The target is a CBS domain-containing protein from Flavobacteriia.

Target sequence: MIVTDYISKDFIPPKLNQTVGHGLELMREFGLTHVPVFEGLGFVGMLSRETLEDSEVEIKLSELKDFAEFFYMTETGSLLDAVQNFHNHTANVLVVLNTELQYLGLLMMEDVISGLSTLPFIFEPGAIMIVEVSQKQFSISEIAKIAESNNARIIGLFITGYQEDKIQIAIKLISDNLVSVSETFERFNYSVLYKFFNDEKEDLMKDRFDMLMKYLDI

Starting minibinder sequence: GKSLVEILEEVVERIDDVPIRFALRFLIEIAKKHGDNNAIQYFGLIKFIFRSSPEFKKVEELVRELASQ

In silico complex, binder last:
């Protein structure tokens, strides 16, 4: 998933001879934490909403160049790289530049989220298990063997955390017998901490929020 | 009563933490595209991921309150 498939080209960056007030108006209109600023065609950086809010609205953006944060996405970046950048810079928007650092458009957090929501890992039916094991015993091939020996198919697997000498893994899988899968994980010293379902069969004849309340209580 | 999307949209308006806002907007998108059961499954996973966050405990309290109405 490449960022250029998800960029917005409708946003026109403010010019440095425009005011802080204009920049704030753009941020409000588009719901942005940052806006990119350029000197001619040269990228200067991202000005944060906080920086503009701390300034007089009549001041020109050129007076704030030294407060610009220098971060961007390239056109060949991935959506996962975008998630890291949103996090690292406390931003809901990223500027996308070509290899010559010329403006291509904005990558909005909501567009990244929309793209990620279309991944099979997200929408395909299955159960999510959280398992925990010592880091010395951790083996992706063993997890796959445990699942497949119980006629389960792994849709996706990722590490969710490290705690001292242990590792925690989220596994999305399709199985007709999750009890058997869980018991096999336990026999191999993978502690099954939690299971999360999207199976309508478990929701029969109950309040639609019963499962939500169950998960809130764990 | 309120839909799951309505609940989550109210909750996100009360959260300033960027990673948690990202997670909440992700749940809203899953609910809209794939349905409430899919979003509730991922709420469980997200709660586990953020289990040490005081800010996420506020999310849990608000969701419980709004879902109980």
């Amino acid at each position: 998933m490449i960022v250029t498939d998800y960029i917005s080209k409708d946003f026109i960056p403010p010019k440095l001879n425009q005011t802080v007030g204009h920049g704030l108006e753009l941020m409000r209109e588009f719901g942005l934490t940052h806006v990119p600023v350029f000197e001619g065609l040269g990228f200067v950086g991202m000005l944060s909403r906080e920086t503009l809010e701390d300034s007089e609205v009549e001041i020109k953006l050129s007076e704030l160049k030294d407060f610009a944060e220098f971060f961007y996405m390239t056109e060949t970046g991935s959506l996962l790289d975008a998630v890291q950048n949103f996090h690292n810079h406390t931003a809901n928007v990223l500027v996308v530049l070509n290899t010559e650092l010329q403006y291509l458009g904005l990558l909005m957090m909501e567009d990244v989220i929309s793209g990620l929501s279309t991944l099979p890992f997200i929408f395909e039916p299955g159960a999510i298990m959280i398992v925990e094991v010592s880091q010395k015993q951790f083996s992706i091939s063993e997890i796959a063997k445990i699942a497949e020996s119980n006629n389960a198919r792994i849709i996706g697997l990722f590490i969710t955390g490290y705690q001292e000498d242990k590792i925690q893994i989220a596994i999305k899988l399709i199985s007709d017998n999750l009890v058997s899968v869980s018991e096999t994980f336990e026999r191999f010293n993978y502690s099954v901490l939690y299971k999360f379902f999207n199976d309508e069969k478990e929701d029969l004849m109950k309040d639609r929020f019963d499962m939500l309340m169950k998960y809130l209580d764990i | 009563g309120k839909s799951l999307v309505e609940i989550l949209e109210e909750v996100v308006e009360r959260i300033d933490d960027v990673p948690i806002r990202f997670a909440l907007r992700f749940l809203i998108e899953i609910a809209k595209k794939h349905g409430d059961n899919n979003a509730i499954q991922y709420f469980g996973l997200i709660k586990f991921i953020f289990r040490s966050s005081p800010e996420f405990k506020k999310v849990e309290e608000l969701v419980r309150e709004l879902a109980s109405q």

All structures and binding effects are predictions from modelled interfaces, not measurements.

The first mutant changes N to M at position 37, F to L at 43 and A to V at 67. These binder residues touch target N198, L212/L216 and F209, respectively. Against the target, the edits make for a far worse predicted binder. M37 shifts to target R208 and M211, L43 keeps both leucines, and V67 moves to M213. Binder L4 also leaves target F209, so poorer packing there may contribute. The starting sequence remains the working design.

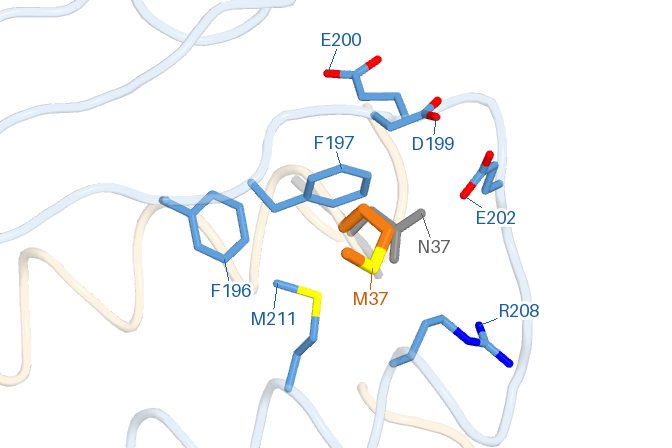
N to M at position 37 near target R208 and M211, with the old side chain gray, the new one orange and target residues blue. Throughout, dashed lines are the polar contacts of just the one model drawn; a bond that most other predictions lack is treated as absent in the text.

Next come Y to N at position 42 and F to H at 48, both in helix 3. Y42 packs on target F121, I122 and I128 and hydrogen-bonds to F121 and K172; F48 lies against I130, Q168, L193 and Y194. According to the prediction, this mutant binds better than the working design. N42 makes little contact, but binder L45 now reaches target F121. H48 retains target I130 and hydrogen-bonds to T160, so a polar ring may suit this partly polar patch. Both edits are carried forward, their separate effects unknown.

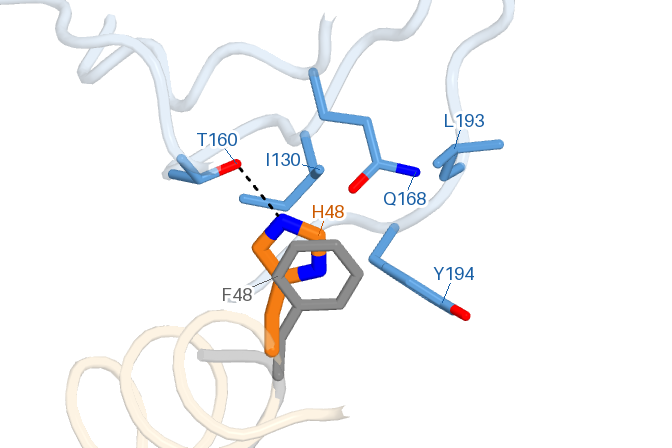
F to H at position 48, with target I130, T160 and Y194.

F to I at position 22 is paired with A to W at 67. F22, in helix 2, covers target V83, F86, M109 and I113, while A67 touches F209. In this model, the pair appears to weaken binding. I22 reaches only target M109. W67 contacts target F209 and M213, but binder L4 and I7 lose F209. Lost ring coverage or crowding by tryptophan could be responsible, and neither edit is kept.

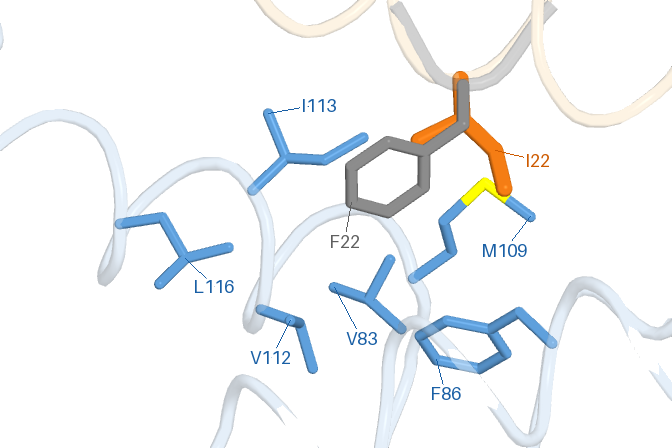
F to I at position 22, with target V83, F86, M109 and I113.

Another mutant changes D to N at position 17, P to D at 19 and H to Y at 34. Loop residue D17 has no steady partner, P19 rests on target H87, and H34 touches F123 and bonds to the S117 backbone. The edits make for a better predicted binder. N17 remains free, D19 adds a hydrogen bond to target H87, and Y34 extends its packing to S117 and I122. The added bond and larger ring may both help. All three edits join the working design.

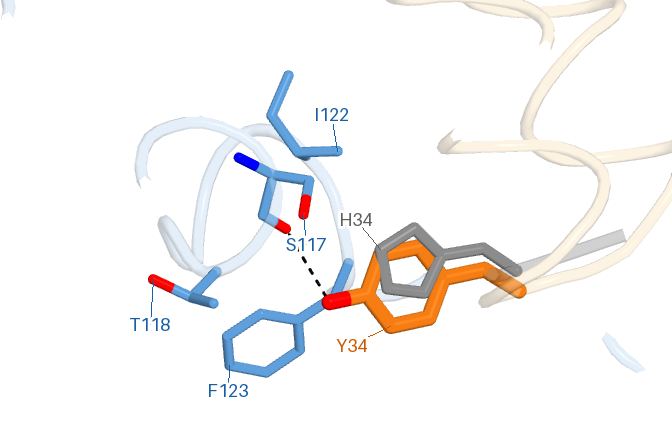
H to Y at position 34, with target S117, I122 and F123.

K to R at position 33 accompanies L to G at 45. K33 hydrogen-bonds to target S114 and S117, and L45 packs on F121, I128 and F158. The mutant is predicted to bind far worse than the working design. R33 bonds only to target S114, and G45 merely grazes F196. Glycine probably leaves a hydrophobic gap and may destabilize helix 3. Both edits are dropped.

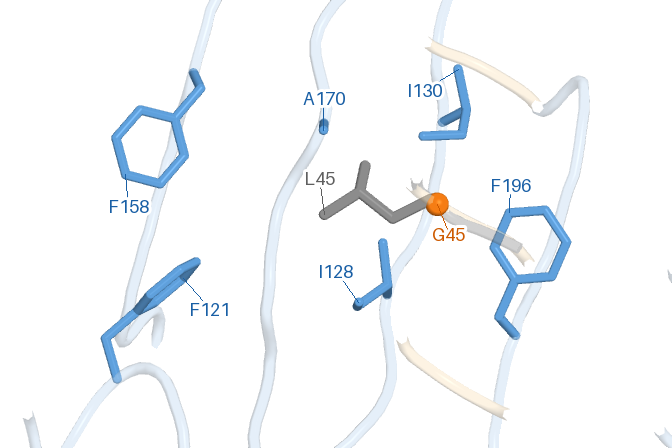
L to G at position 45, with target F121, I128 and F158.

The next edits are N to T at position 38, S to N at 53 and R to K at 64. N38 bonds to the target I122 backbone, S53 has no steady contact, and R64 touches L216 and forms a salt bridge with D217. Modelled binding appears about the same. T38 bonds to target N198 instead, N53 stays free, and K64 preserves the salt bridge, suggesting that either positive side chain serves. The working design is unchanged.

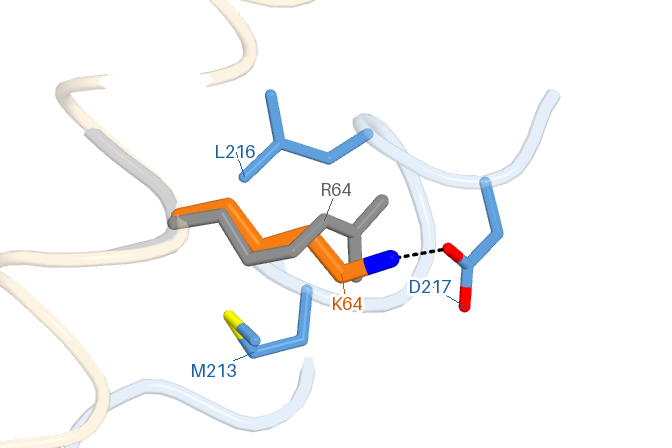
R to K at position 64, with target M213, L216 and D217.

V to I at position 18, where valine touches target T90, is combined with N to T at 38, where asparagine bonds to I122. The result is an essentially unchanged predicted binder. I18 adds target A91 and M109, without evident benefit. T38 again bonds to target N198 while binder N42 takes over the I122 backbone, which may compensate. Neither edit is adopted.

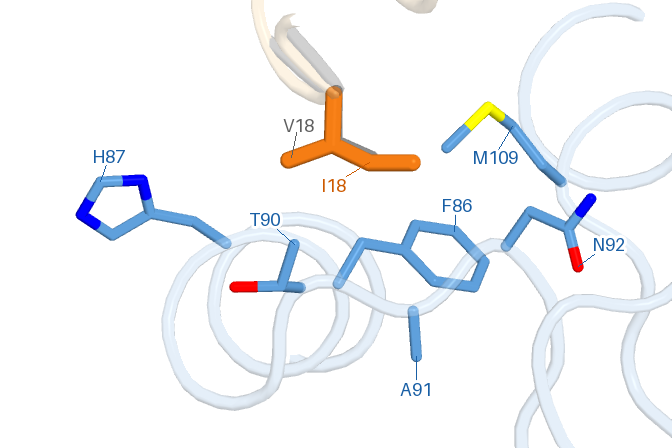
V to I at position 18, with target T90, A91 and M109.

K to R at position 33 and R to K at 64 are now combined, at the contacts with target S114/S117 and L216/D217. According to the prediction, this mutant binds much like the working design, which stays. R33 bonds to both serines and K64 retains the salt bridge. This tolerance of arginine points to glycine 45 as the likely cause of the earlier loss.

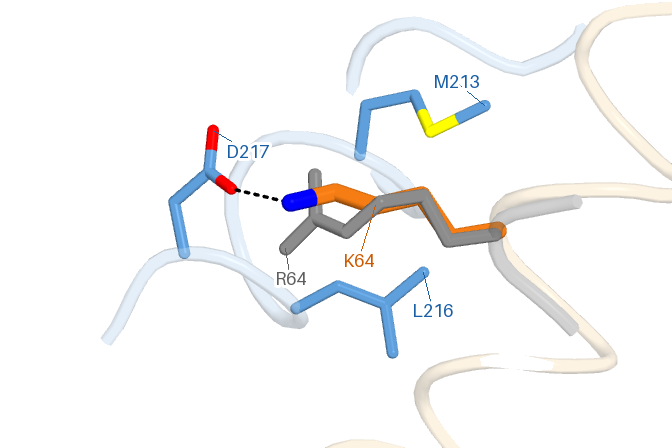
R to K at position 64, beside target L216 and D217.

K to R at position 33, beside the same target serines, is then paired with E to V at 60, where glutamate touches target L216. In this model, binding appears no better or worse. R33 bonds to target S114 and packs on S117. V60 still touches target L216, suggesting that this contact needs no charge. Neither edit is retained.

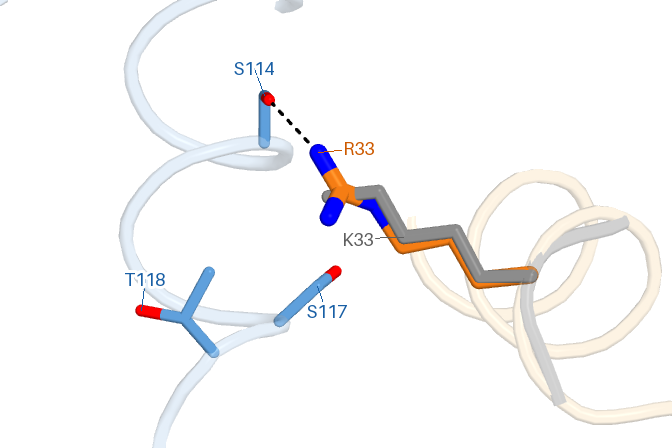
K to R at position 33, with target S114, S117 and T118.

A further mutant changes F to L at position 26, Y to V at 34 and N to W at 38. F26 covers target I113, L116, S117 and I122; Y34 touches S117, I122 and F123; N38 bonds to I122. The edits make for a far worse predicted binder and are discarded. L26 loses target L116 and S117, and V34 loses S117 and I122. W38 gains packing on target E124 to G126, I128 and K172. Losing two aromatic rings may outweigh that gain, or the tryptophan may itself disturb the fit.

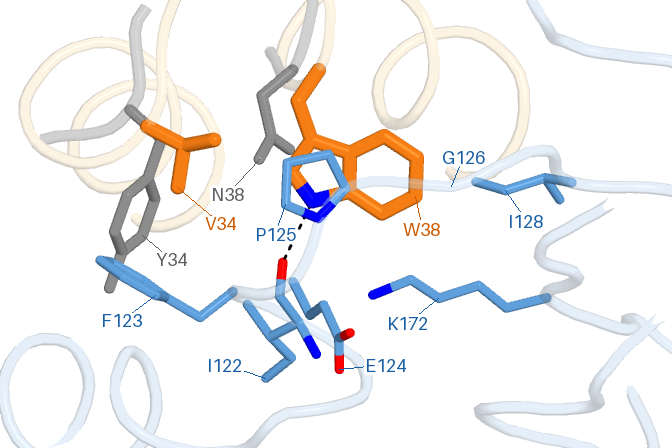
N to W at position 38 and Y to V at 34, with target I122, F123 and P125.

Helix 3 next receives N to Q at position 37, L to M at 45 and K to N at 47. N37 bonds to target E202, L45 covers F121, I128 and F158, and K47 bonds to the backbone of Y215, L216 and I218. Predicted binding is worse than for the working design, which is retained. Q37 bonds to target D203 and M45 keeps its partners. N47, perhaps too short, loses the backbone bonds, and binder H48 also loses target T160.

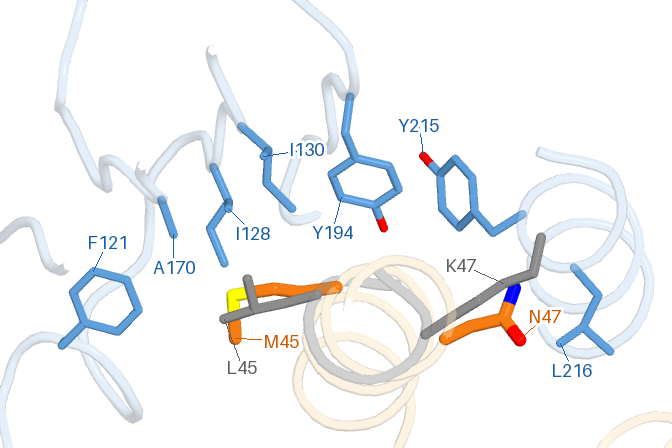
L to M at position 45 and K to N at 47, with target F121, I128, Y215 and L216.

L to Y at position 4, R to E at 25 and F to H at 26 follow. L4 packs on target F209, R25 brushes M109, E110 and I113, and F26 covers I113, L116, S117 and I122. Modelled binding appears far worse, and the edits are dropped. No reliable pose emerges, so contacts cannot explain the loss. Histidine on a largely hydrophobic patch and glutamate near target E110 are plausible liabilities.

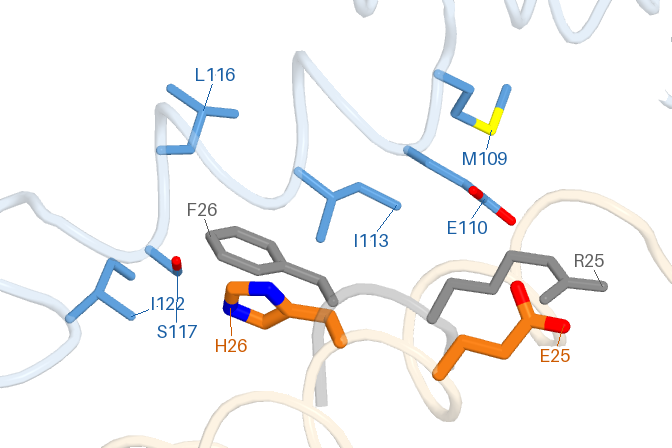
F to H at position 26 and R to E at 25, with target E110, I113 and L116.

K to W at position 47 comes with R to A at 51. K47 bonds to the target's C-terminal backbone, and loop residue R51 to Q168. The pair makes for a far worse predicted binder and is not kept. Neither new residue holds a steady contact, and binder Q41 loses its bond to target F196. Both long, positive side chains may help anchor this end of helix 3.

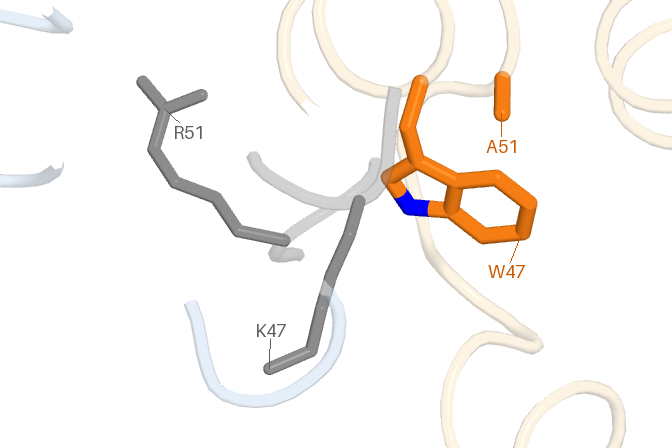
K to W at position 47 and R to A at 51, with the old binder overlaid on the new pose and no target residue near enough to draw.

F to D at position 22 is joined by I to P at 30. F22 spans target V83, F86, M109, V112 and I113, and I30 touches I122. According to the prediction, the mutant binds far worse than the working design, which stands. Its placement is uncertain, but aspartate would put charge on a hydrophobic surface, and proline could break helix 2.

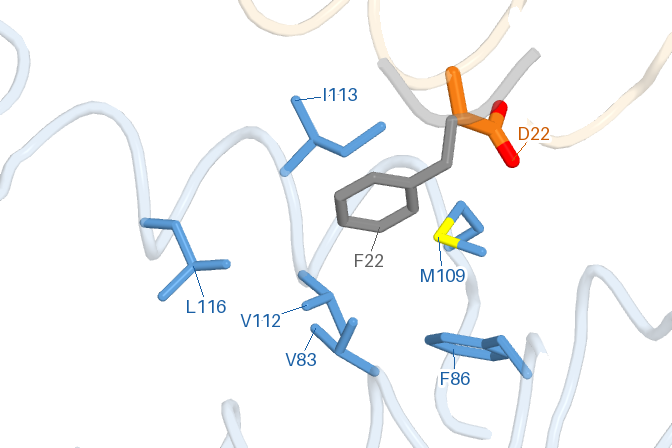
F to D at position 22, with target V83, F86, M109 and I113.

The next mutant changes I to M at position 7, D to L at 19 and N to Y at 38. I7 packs on target F209, D19 bonds to H87 and N38 to I122. In this model, binding appears about the same. M7 only grazes target L212, L19 packs on H87, and Y38 on F123 and N198. Packing may offset the lost hydrogen bonds. None of the edits is carried forward.

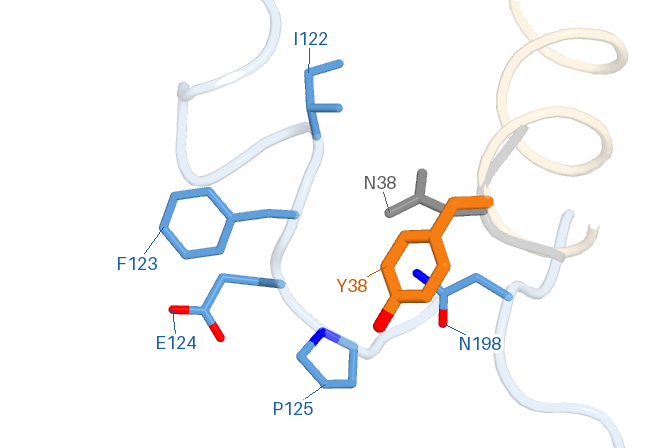
N to Y at position 38, with target I122, F123 and N198.

F to M at position 26 is combined with Q to N at 41 and R to Y at 64. F26 covers target I113, L116, S117 and I122; Q41 bonds to G126, F196 and K172; R64 pairs with D217. The edits make for a far worse predicted binder and are set aside. M26 loses target S117, the shorter N41 makes only glancing contacts, and Y64 packs without a salt bridge. The lost polar network is a plausible cause, though no edit is isolated.

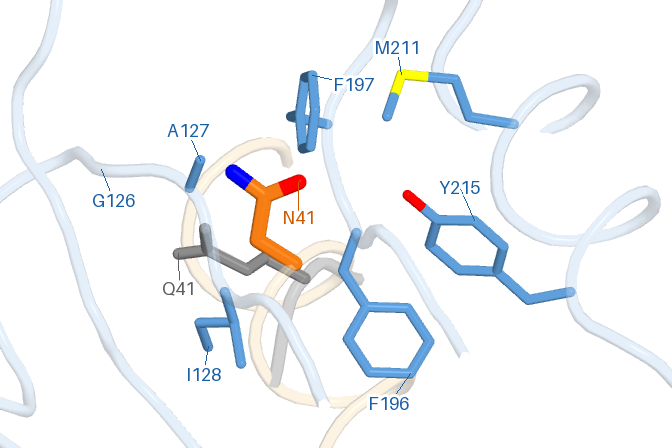
Q to N at position 41, with target G126, I128 and F196.

The best predicted design carries D to N at position 17, P to D at 19, H to Y at 34, Y to N at 42 and F to H at 48.

Final sequence: GKSLVEILEEVVERIDNVDIRFALRFLIEIAKKYGDNNAIQNFGLIKHIFRSSPEFKKVEELVRELASQ

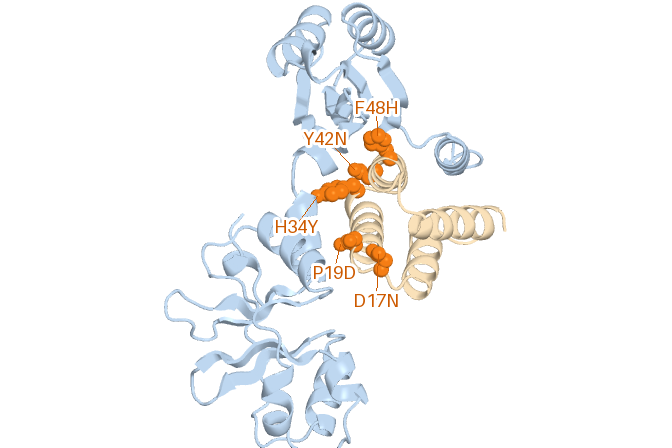
The final complex, with the target pale blue, the binder pale orange and side chains differing from the start as orange spheres.

Although the edits were tested only in groups, the predictions favor an interface carried mainly by binder helices 2 and 3. They favor aromatic rings at binder positions 22, 26 and 34, along the target surface from V83 to F123, and a sizeable hydrophobic residue at 45 against target F121, I128 and F158. Favored polar contacts are binder Q41 with target G126, F196 and K172, H48 with T160, K47 with the C-terminal backbone, and R51 with Q168. Lysine or arginine serves at binder positions 33 and 64, while 19, 38 and 60 tolerate some variety. The predictions disfavor mutants that replace the rings at 22 or 26, shorten 41, replace K47, enlarge A67, or put glycine at 45 or proline at 30.